The target is the molybdopterin synthase sulfur carrier subunit from Gammaproteobacteria.

Target sequence: MIKVLFFGQLKDQVQTGSIEVAQSVEDVANLKKTLVLYHPQWSEYLSADSTLVAVNQTIGNENTLLTDGDEVAFFPPVTGG

Starting nanobody (VHH) sequence: EVQLLESGGGEVQPGGSLRLSCAASGFTFSSDIMSWYRQAPGKQREWVSTINQGGNPLYAESVKGRFTISRDNAKNTLYLQMSSLRAEDTAVYYCAKNIPTYSPDTIKILPYWGQGTLVTVKP

Folding the sequences together gives this model.
């Protein structure tokens, strides 16, 4: 079970604060593909250019490995001031 | 009542092929996302493949290029074509329906399992 959290405008775009995925996923890239498989309209919101990722409150990337029980948070990119 | 009945399992030599079928009833098959899972002796159940309503598949890395998931919505049937089988593919294979539960701020997607069909790849 992977718990996925959406923050900022991503929450509004996907219309939920979280989704729980029982399927095994190897890394963040595979998780994004899995989410898009369930919700094809999310593909433009979850692209590598569109999101930042944290795994268990630690900044990650597409290649960050995932295990059962992990919590993955997606954020929109920060546009610097 | 949801029912998922797997068939097509059996014994095969390494490098061989099998086609698994899953007959579905009790729900609108064409509207659901379907998966295959497997459980080898002494191991946890692991995900093999998922296919969405539009027929787009996703595979575990261990089976990519060797297994093909497909669906026939007219027959309410899910398939798994397995080729280039290896001893490590020996497992009980389960058909699964993915059941979404919606709450105010959360989506949960949990599998509902069939009874399974045994695939044995001889050493």
């Amino acid at each position: 079970m992977i718990k996925v959290l959406f923050f900022g405008q991503l929450k509004d775009q996907v219309q939920t604060g979280s989704i729980e995925v029982a399927q095994s996923v190897e890394d963040v890239a595979n998780l994004k593909k899995t989410l898009v498989l369930y919700h094809p309209q999310w593909s433009e919101y979850l692209s590598a250019d569109s999101t930042l990722v944290a795994v268990n409150q630690t900044i990650g990337n597409e290649n960050t490995l995932l295990t059962d029980g992990d919590e993955v948070a997606f954020f929109p990119p920060v546009t610097g001031g | 009542e949801v029912q998922l009945l797997e068939s097509g399992g059996g014994e095969v030599q390494p490098g061989g092929s099998l086609r698994l079928s899953c007959a579905a009833s009790g729900f609108t098959f064409s509207s659901d996302i379907m998966s295959w899972y497997r459980q080898a002796p002494g191991k946890q159940r692991e995900w093999v493949s998922t296919i969405n309503q539009g027929g787009n598949p996703l595979y575990a890395e261990s089976v990519k290029g060797r297994f093909t998931i497909s669906r026939d919505n007219a027959k309410n049937t899910l398939y798994l074509q397995m080729s280039s089988l290896r001893a490590e593919d020996t497992a009980v294979y389960y058909c699964a329906k993915n059941i979404p539960t919606y709450s105010p701020d959360t989506i949960k997607i949990l599998p509902y399992w069939g009874q399974g069909t045994l695939v044995t790849v001889k050493p």

All structures and binding outcomes here are computational estimates, and none has been measured.

## Mutant 1: p.Asn52Phe

Binder Asn52 (numbered sequentially along the chain) sits in CDR2, where it rests against target Leu37 and hydrogen-bonds to that residue's backbone. When p.Asn52Phe is introduced into the template, meaning the best design so far, predicted binding is weakened.

The mutant cannot be placed reliably on the target. A phenylalanine side chain cannot make the hydrogen bond and needs more room, and either may account for the loss. The starting design remains the template.

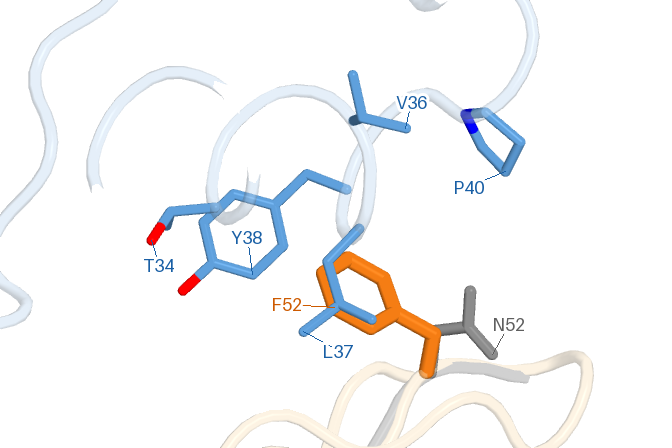
p.Asn52Phe overlaid on the template's pose near target Leu37 and Tyr38, with the old side chain gray, the new one orange and target residues blue. In every panel, a dashed line is a polar contact in that particular model; the text follows the consensus of the predictions, so the two can differ.

## Mutant 2: p.Pro57Asn

Pro57, in the binder's CDR2, only grazes target Leu37. With p.Pro57Asn evaluated for its effect on binding, the computed call is strongly favorable.

Asn57 grazes Leu37 just as lightly, so the contacts do not explain the gain. Removing proline's backbone constraint may let the loop settle more comfortably. This mutant becomes the template.

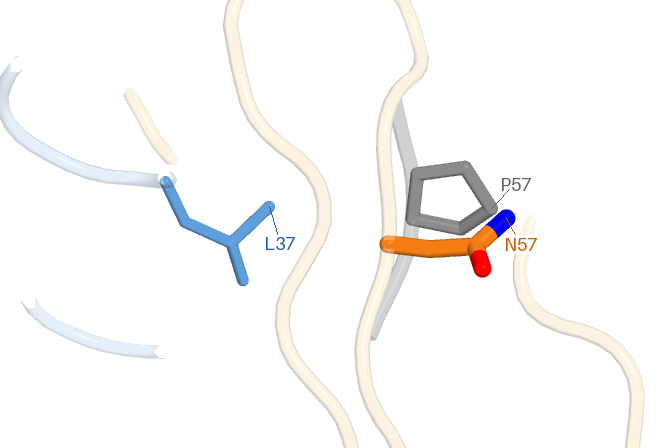
p.Pro57Asn beside target Leu37.

## Mutant 3: p.Ile33Phe

Binder Ile33, in CDR1, lies against Tyr38 of the target's helix. In summary, the prediction for p.Ile33Phe is a large setback.

No dependable binding arrangement emerges. The side chain is still hydrophobic, which suggests that the trouble is fitting a bulky ring beside the tyrosine. The template keeps Ile33.

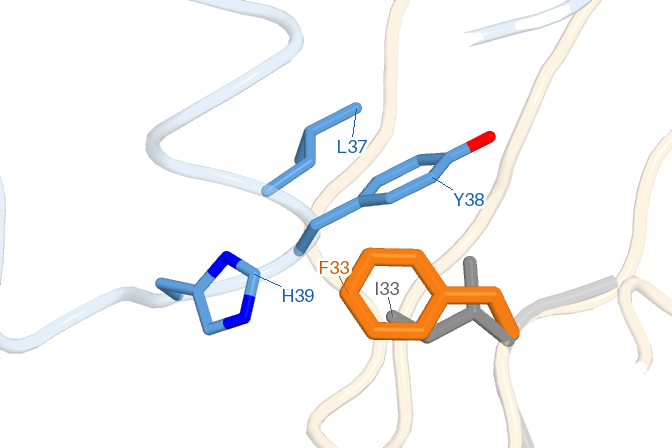
p.Ile33Phe laid onto the template's pose, with target Leu37, Tyr38 and His39.

## Mutant 4: p.Ser35Thr

Ser35, in the binder's CDR1, has no lasting contact with the target. As for the p.Ser35Thr mutant, it is predicted to bind much worse.

Thr35 makes no lasting contact either, leaving the result unexplained at the interface. Its extra methyl group might crowd neighboring binder residues that shape the binding surface. Ser35 stays.

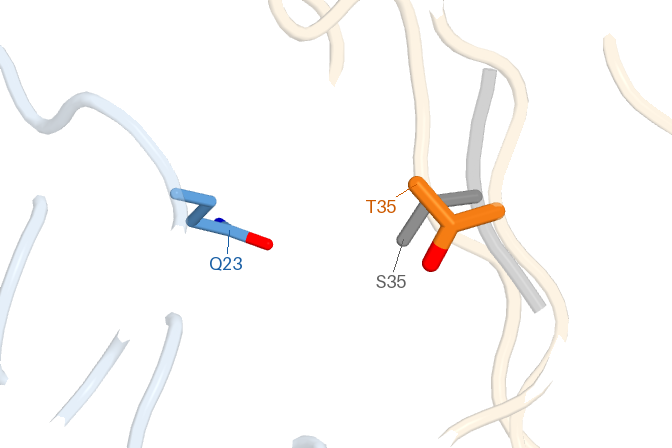
p.Ser35Thr, shown with target Gln23.

## Mutant 5: p.Asp105Lys

Binder Asp105, in CDR3, forms a salt bridge with target Lys11 and hydrogen-bonds to the backbone of target Gly17. Its own backbone bonds to target Thr16, Gly17 and Ser18. When p.Asp105Lys enters the template, modelled binding is greatly weakened.

Lys105 keeps the bonds made by its backbone, and binder Thr106 gains contact with target Ser18, but the salt bridge and the side-chain bond to Gly17 are gone. Putting a positive charge near Lys11 probably turns attraction into repulsion. The change is dropped.

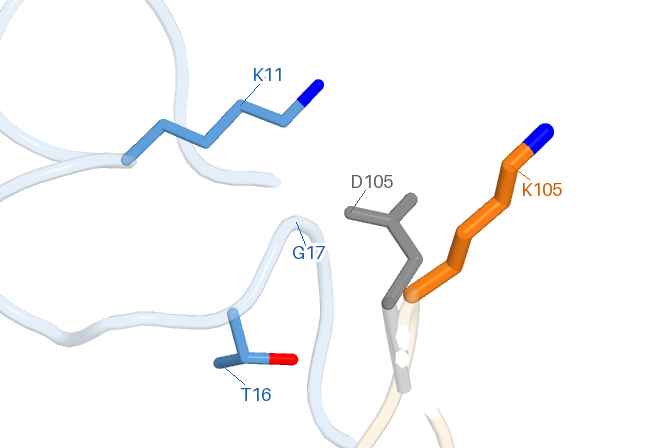
p.Asp105Lys with target Lys11, Thr16 and Gly17.

## Mutant 6: p.Lys108Pro

Lys108, in the binder's CDR3, leans on target Glu20. On evaluation of p.Lys108Pro, the predicted effect on binding is strongly unfavorable.

The mutant's position on the target is uncertain. In the template, binder residues 107 and 109 both pair with the backbone of a target strand, and a proline between them could distort that extended stretch. Lys108 is retained.

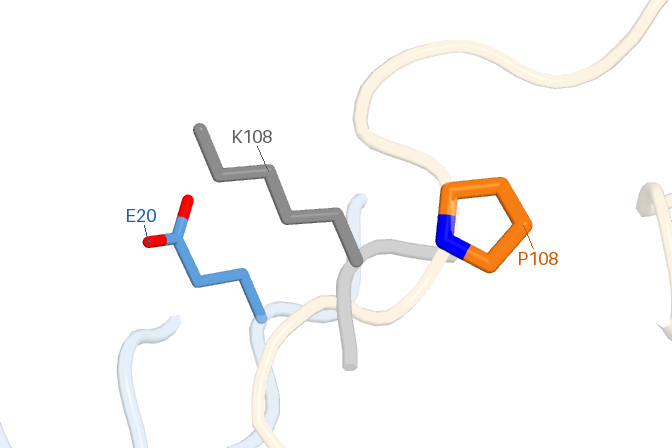
p.Lys108Pro superimposed on the template's pose beside target Glu20.

## Mutant 7: p.Ile109Gln

Binder Ile109, in CDR3, nestles against target Ile19 and Tyr38 while its backbone pairs with target Glu20 and Ala22. The summary for p.Ile109Gln is a major predicted setback.

No trustworthy pose is obtained. Glutamine could in principle make the same backbone bonds, so the likelier problem is a polar amide in a hydrophobic patch between the target's strand and helix. The template is unchanged.

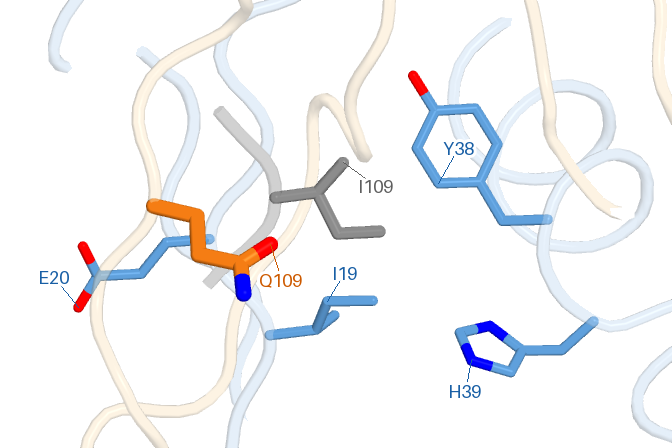
p.Ile109Gln overlaid on the template's pose among target Ile19, Glu20, Tyr38 and His39.

## Mutant 8: p.Gln53Phe

Gln53, in the binder's CDR2, does not consistently touch the target. The p.Gln53Phe mutant is expected to bind worse.

Phe53 does gain a contact, with target Pro40, so the contacts alone do not account for the decline. Perhaps the ring stays largely exposed or shifts CDR2, costing more than the new packing returns. Gln53 stays.

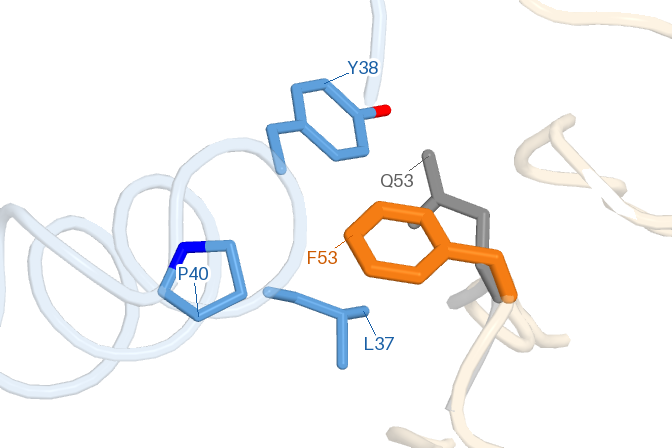
p.Gln53Phe near target Leu37, Tyr38 and Pro40.

## Mutant 9: p.Thr106Glu

Binder Thr106, in CDR3, hydrogen-bonds to target Ser18 through its side chain and to target Thr16 through its backbone. When the template receives p.Thr106Glu, predicted binding falls sharply.

The modelled complex is too uncertain to read contacts from. A short hydroxyl side chain seems suited to the nearby serine, whereas glutamate is longer and may also be repelled by target Glu20. The change is not kept.

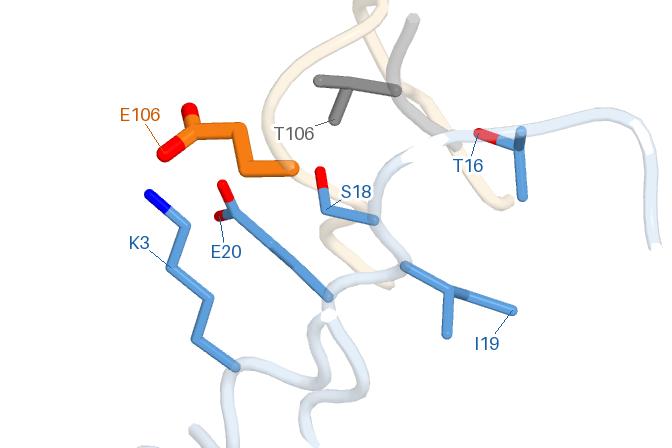
p.Thr106Glu laid onto the template's pose near target Lys3, Thr16, Ser18 and Glu20.

## Mutant 10: p.Ile107Glu

Ile107, in the binder's CDR3, sits against target Thr16 and Ile19 and pairs backbone to backbone with target Ser18 and Glu20. Assessed for its effect on binding, p.Ile107Glu receives a strongly unfavorable computed call.

The mutant finds no convincing placement. Burying a carboxylate against Ile19 would strip it of water and sacrifice hydrophobic packing, which plausibly unsettles the strand pairing. Ile107 remains.

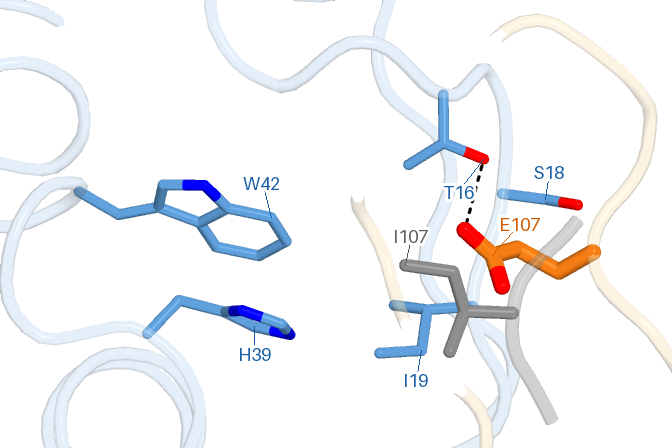
p.Ile107Glu with target Thr16, Ser18, Ile19, His39 and Trp42.

## Mutant 11: p.Asp32Tyr

Binder Asp32, in CDR1, makes no persistent contact with the target. In short, p.Asp32Tyr is a predicted improvement.

Tyr32 makes none either, so no direct interaction explains the benefit. The ring, or the removal of a charge, might help organize the binder's own loops. The change joins p.Pro57Asn in the template.

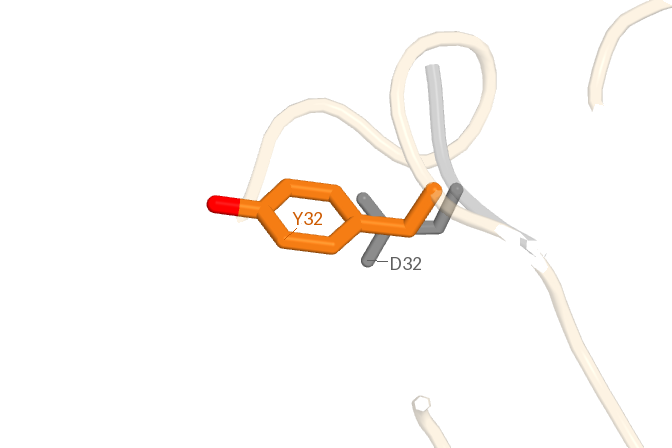
p.Asp32Tyr, with no target residue close enough to be drawn.

## Mutant 12: p.Leu58Ala

Leu58, in the binder's CDR2, lies across Lys33, Thr34 and Leu37 of the target's helix. For the p.Leu58Ala mutant, the prediction is weaker binding.

Ala58 only brushes Lys33 and Leu37 and no longer reaches Thr34. A lone methyl group is probably too small to cover this face of the helix. The template keeps Leu58.

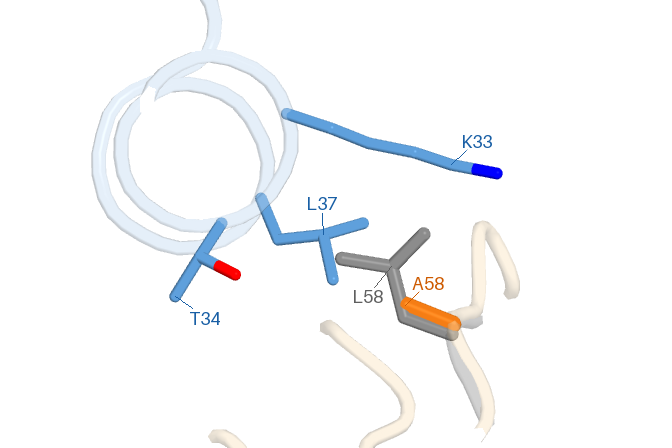
p.Leu58Ala facing target Lys33, Thr34 and Leu37.

## Mutant 13: p.Leu58Lys

The same binder leucine, resting on target Lys33, Thr34 and Leu37, is now exchanged for lysine. When p.Leu58Lys is introduced, computed binding is severely weakened.

No reliable pose results. Lysine has the reach that alanine lacks, but it would bring a positive charge onto a largely nonpolar surface beside target Lys33, a likely reason for the heavier penalty. The change is discarded.

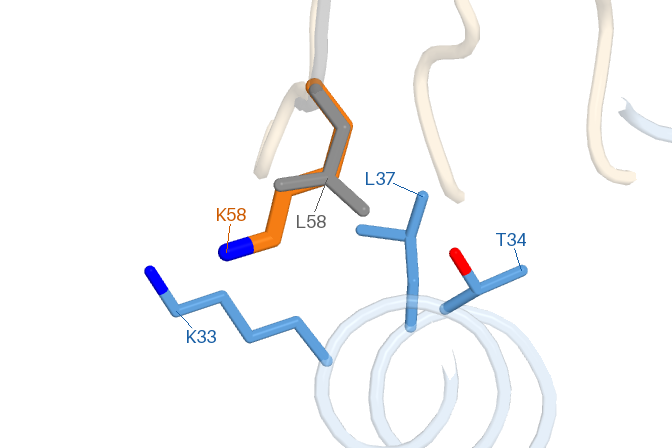
p.Leu58Lys superimposed on the template's pose, with target Lys33, Thr34 and Leu37.

## Mutant 14: p.Ile33Val

Binder Ile33, the CDR1 residue against target Tyr38, is shortened by one carbon in p.Ile33Val. Evaluated for binding, the change is predicted to be favorable.

Val33 still meets Tyr38, so its contacts show no clear cause. Taken with the phenylalanine result, this suggests a tight space where a compact hydrophobic side chain fits best. Val33 is carried into the template alongside Tyr32 and Asn57.

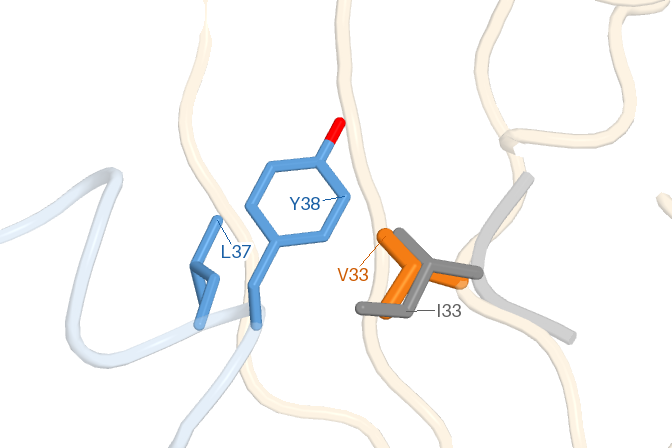
p.Ile33Val beside target Leu37 and Tyr38.

## Mutant 15: p.Ile107His

In CDR3, binder Ile107 contacts target Thr16 and Ile19 and shares backbone hydrogen bonds with target Ser18 and Glu20. The prediction for p.Ile107His amounts to a large setback.

His107 preserves those contacts, but binder Asp105 loses its salt bridge to target Lys11 and its backbone bonds to target Thr16 and Gly17. The broader, more polar ring seems to fit only by displacing the adjoining part of CDR3. Ile107 stays.

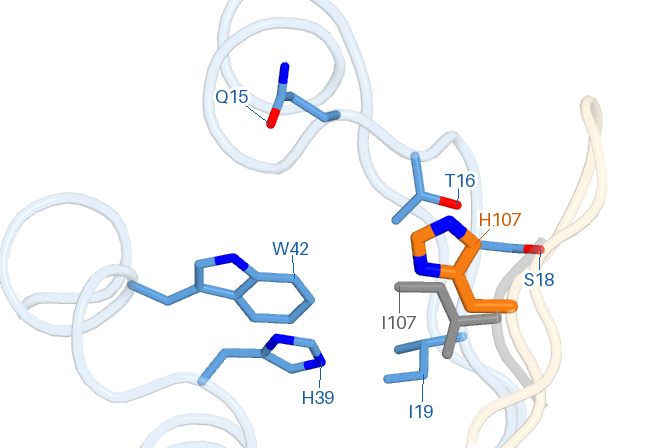
p.Ile107His among target Thr16, Ser18, Ile19, His39 and Trp42.

## Mutant 16: p.Lys108Pro

The change p.Lys108Pro is repeated in a template that now carries Tyr32 and Val33, with binder Lys108 in CDR3 still against target Glu20. This mutant is expected to bind far worse.

Once more the placement is unreliable. The similar result in both backgrounds fits a local problem, with proline disturbing CDR3 regardless of the CDR1 changes. The template keeps its lysine.

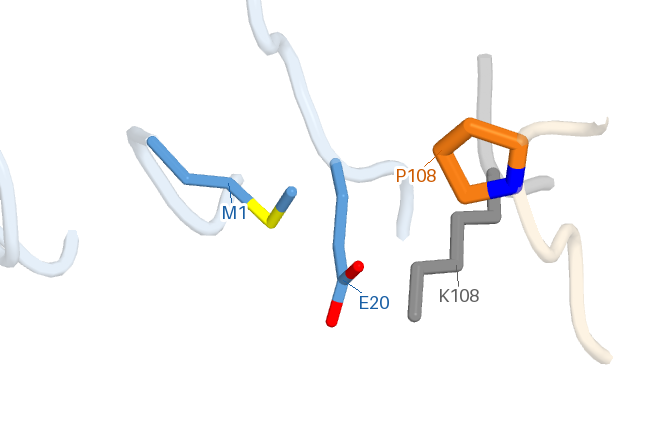
p.Lys108Pro with target Met1 and Glu20.

## Mutant 17: p.Leu58Val

Binder Leu58, in CDR2, covers target Lys33, Thr34 and Leu37. When p.Leu58Val is introduced into the template, predicted binding is essentially unchanged.

Val58 holds on to Lys33 and Leu37 but loses Thr34, while the backbone of binder Asn57 gains a hydrogen bond to target Lys33. Valine apparently supplies enough hydrophobic bulk, and the new bond may offset its shorter reach. Leu58 remains in the template.

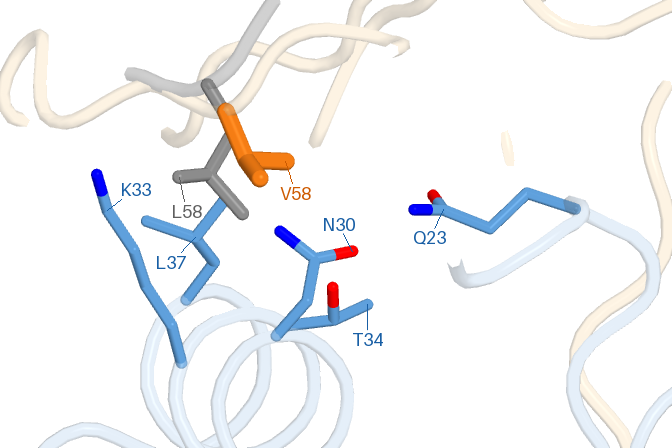
p.Leu58Val near target Asn30, Lys33, Thr34 and Leu37.

## Mutant 18: p.Pro104Gly

Pro104, in the binder's CDR3, has no sustained contact with the target. With p.Pro104Gly evaluated for binding, the computed call is neutral.

Gly104 likewise has none. Neighboring binder Asp105 now rests against target Gly17, but loses its side-chain bond to that residue and a backbone bond to target Ser18. The salt bridge survives, which may be why the rearrangement is tolerated. The change is not carried forward.

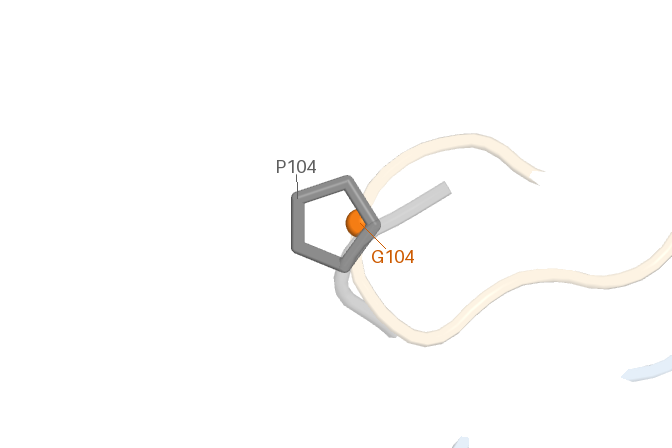
p.Pro104Gly, with no target residue near enough to appear.

## The resulting design

The best design carries p.Asp32Tyr, p.Ile33Val and p.Pro57Asn. It is predicted to bind far better than the start, and its interface is modelled with moderate confidence.

Final sequence: EVQLLESGGGEVQPGGSLRLSCAASGFTFSSYVMSWYRQAPGKQREWVSTINQGGNNLYAESVKGRFTISRDNAKNTLYLQMSSLRAEDTAVYYCAKNIPTYSPDTIKILPYWGQGTLVTVKP

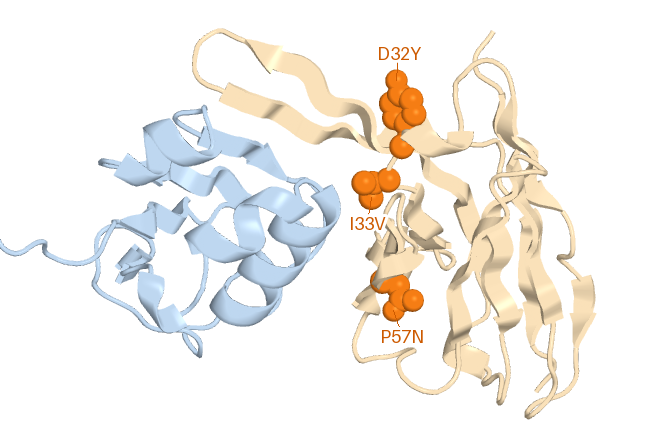
The whole final complex, with the target pale blue, the binder pale orange and the side chains that differ from the start as orange spheres.

## What this target wants from a binder

The predictions favor a CDR3 that pairs with the target's backbone from Gly17 to Glu20. Along it, the binder does best with an acidic residue at 105 for target Lys11, a short hydroxyl side chain at 106 for target Ser18, and aliphatic residues at 107 and 109 around target Ile19.

Against the target's helix, they favor a compact hydrophobic residue at binder position 33 for Tyr38, asparagine at 52 for the backbone of Leu37, and leucine or valine at 58. Binder Thr50 and Asn98 also hydrogen-bond to target Gln23 and Tyr38, respectively, in the final model, although neither is varied here. Positions with little or no contact matter too: binder Tyr32, Ser35, Gln53 and Asn57 are each preferred to the alternative compared, for reasons the contacts leave open.

The predictions disfavor a positive charge at binder position 58 or 105, glutamate at 106, polar or charged replacements at 107 and 109, and proline at 108. They also argue against phenylalanine at 33, 52 or 53, and against a side chain as small as alanine at 58.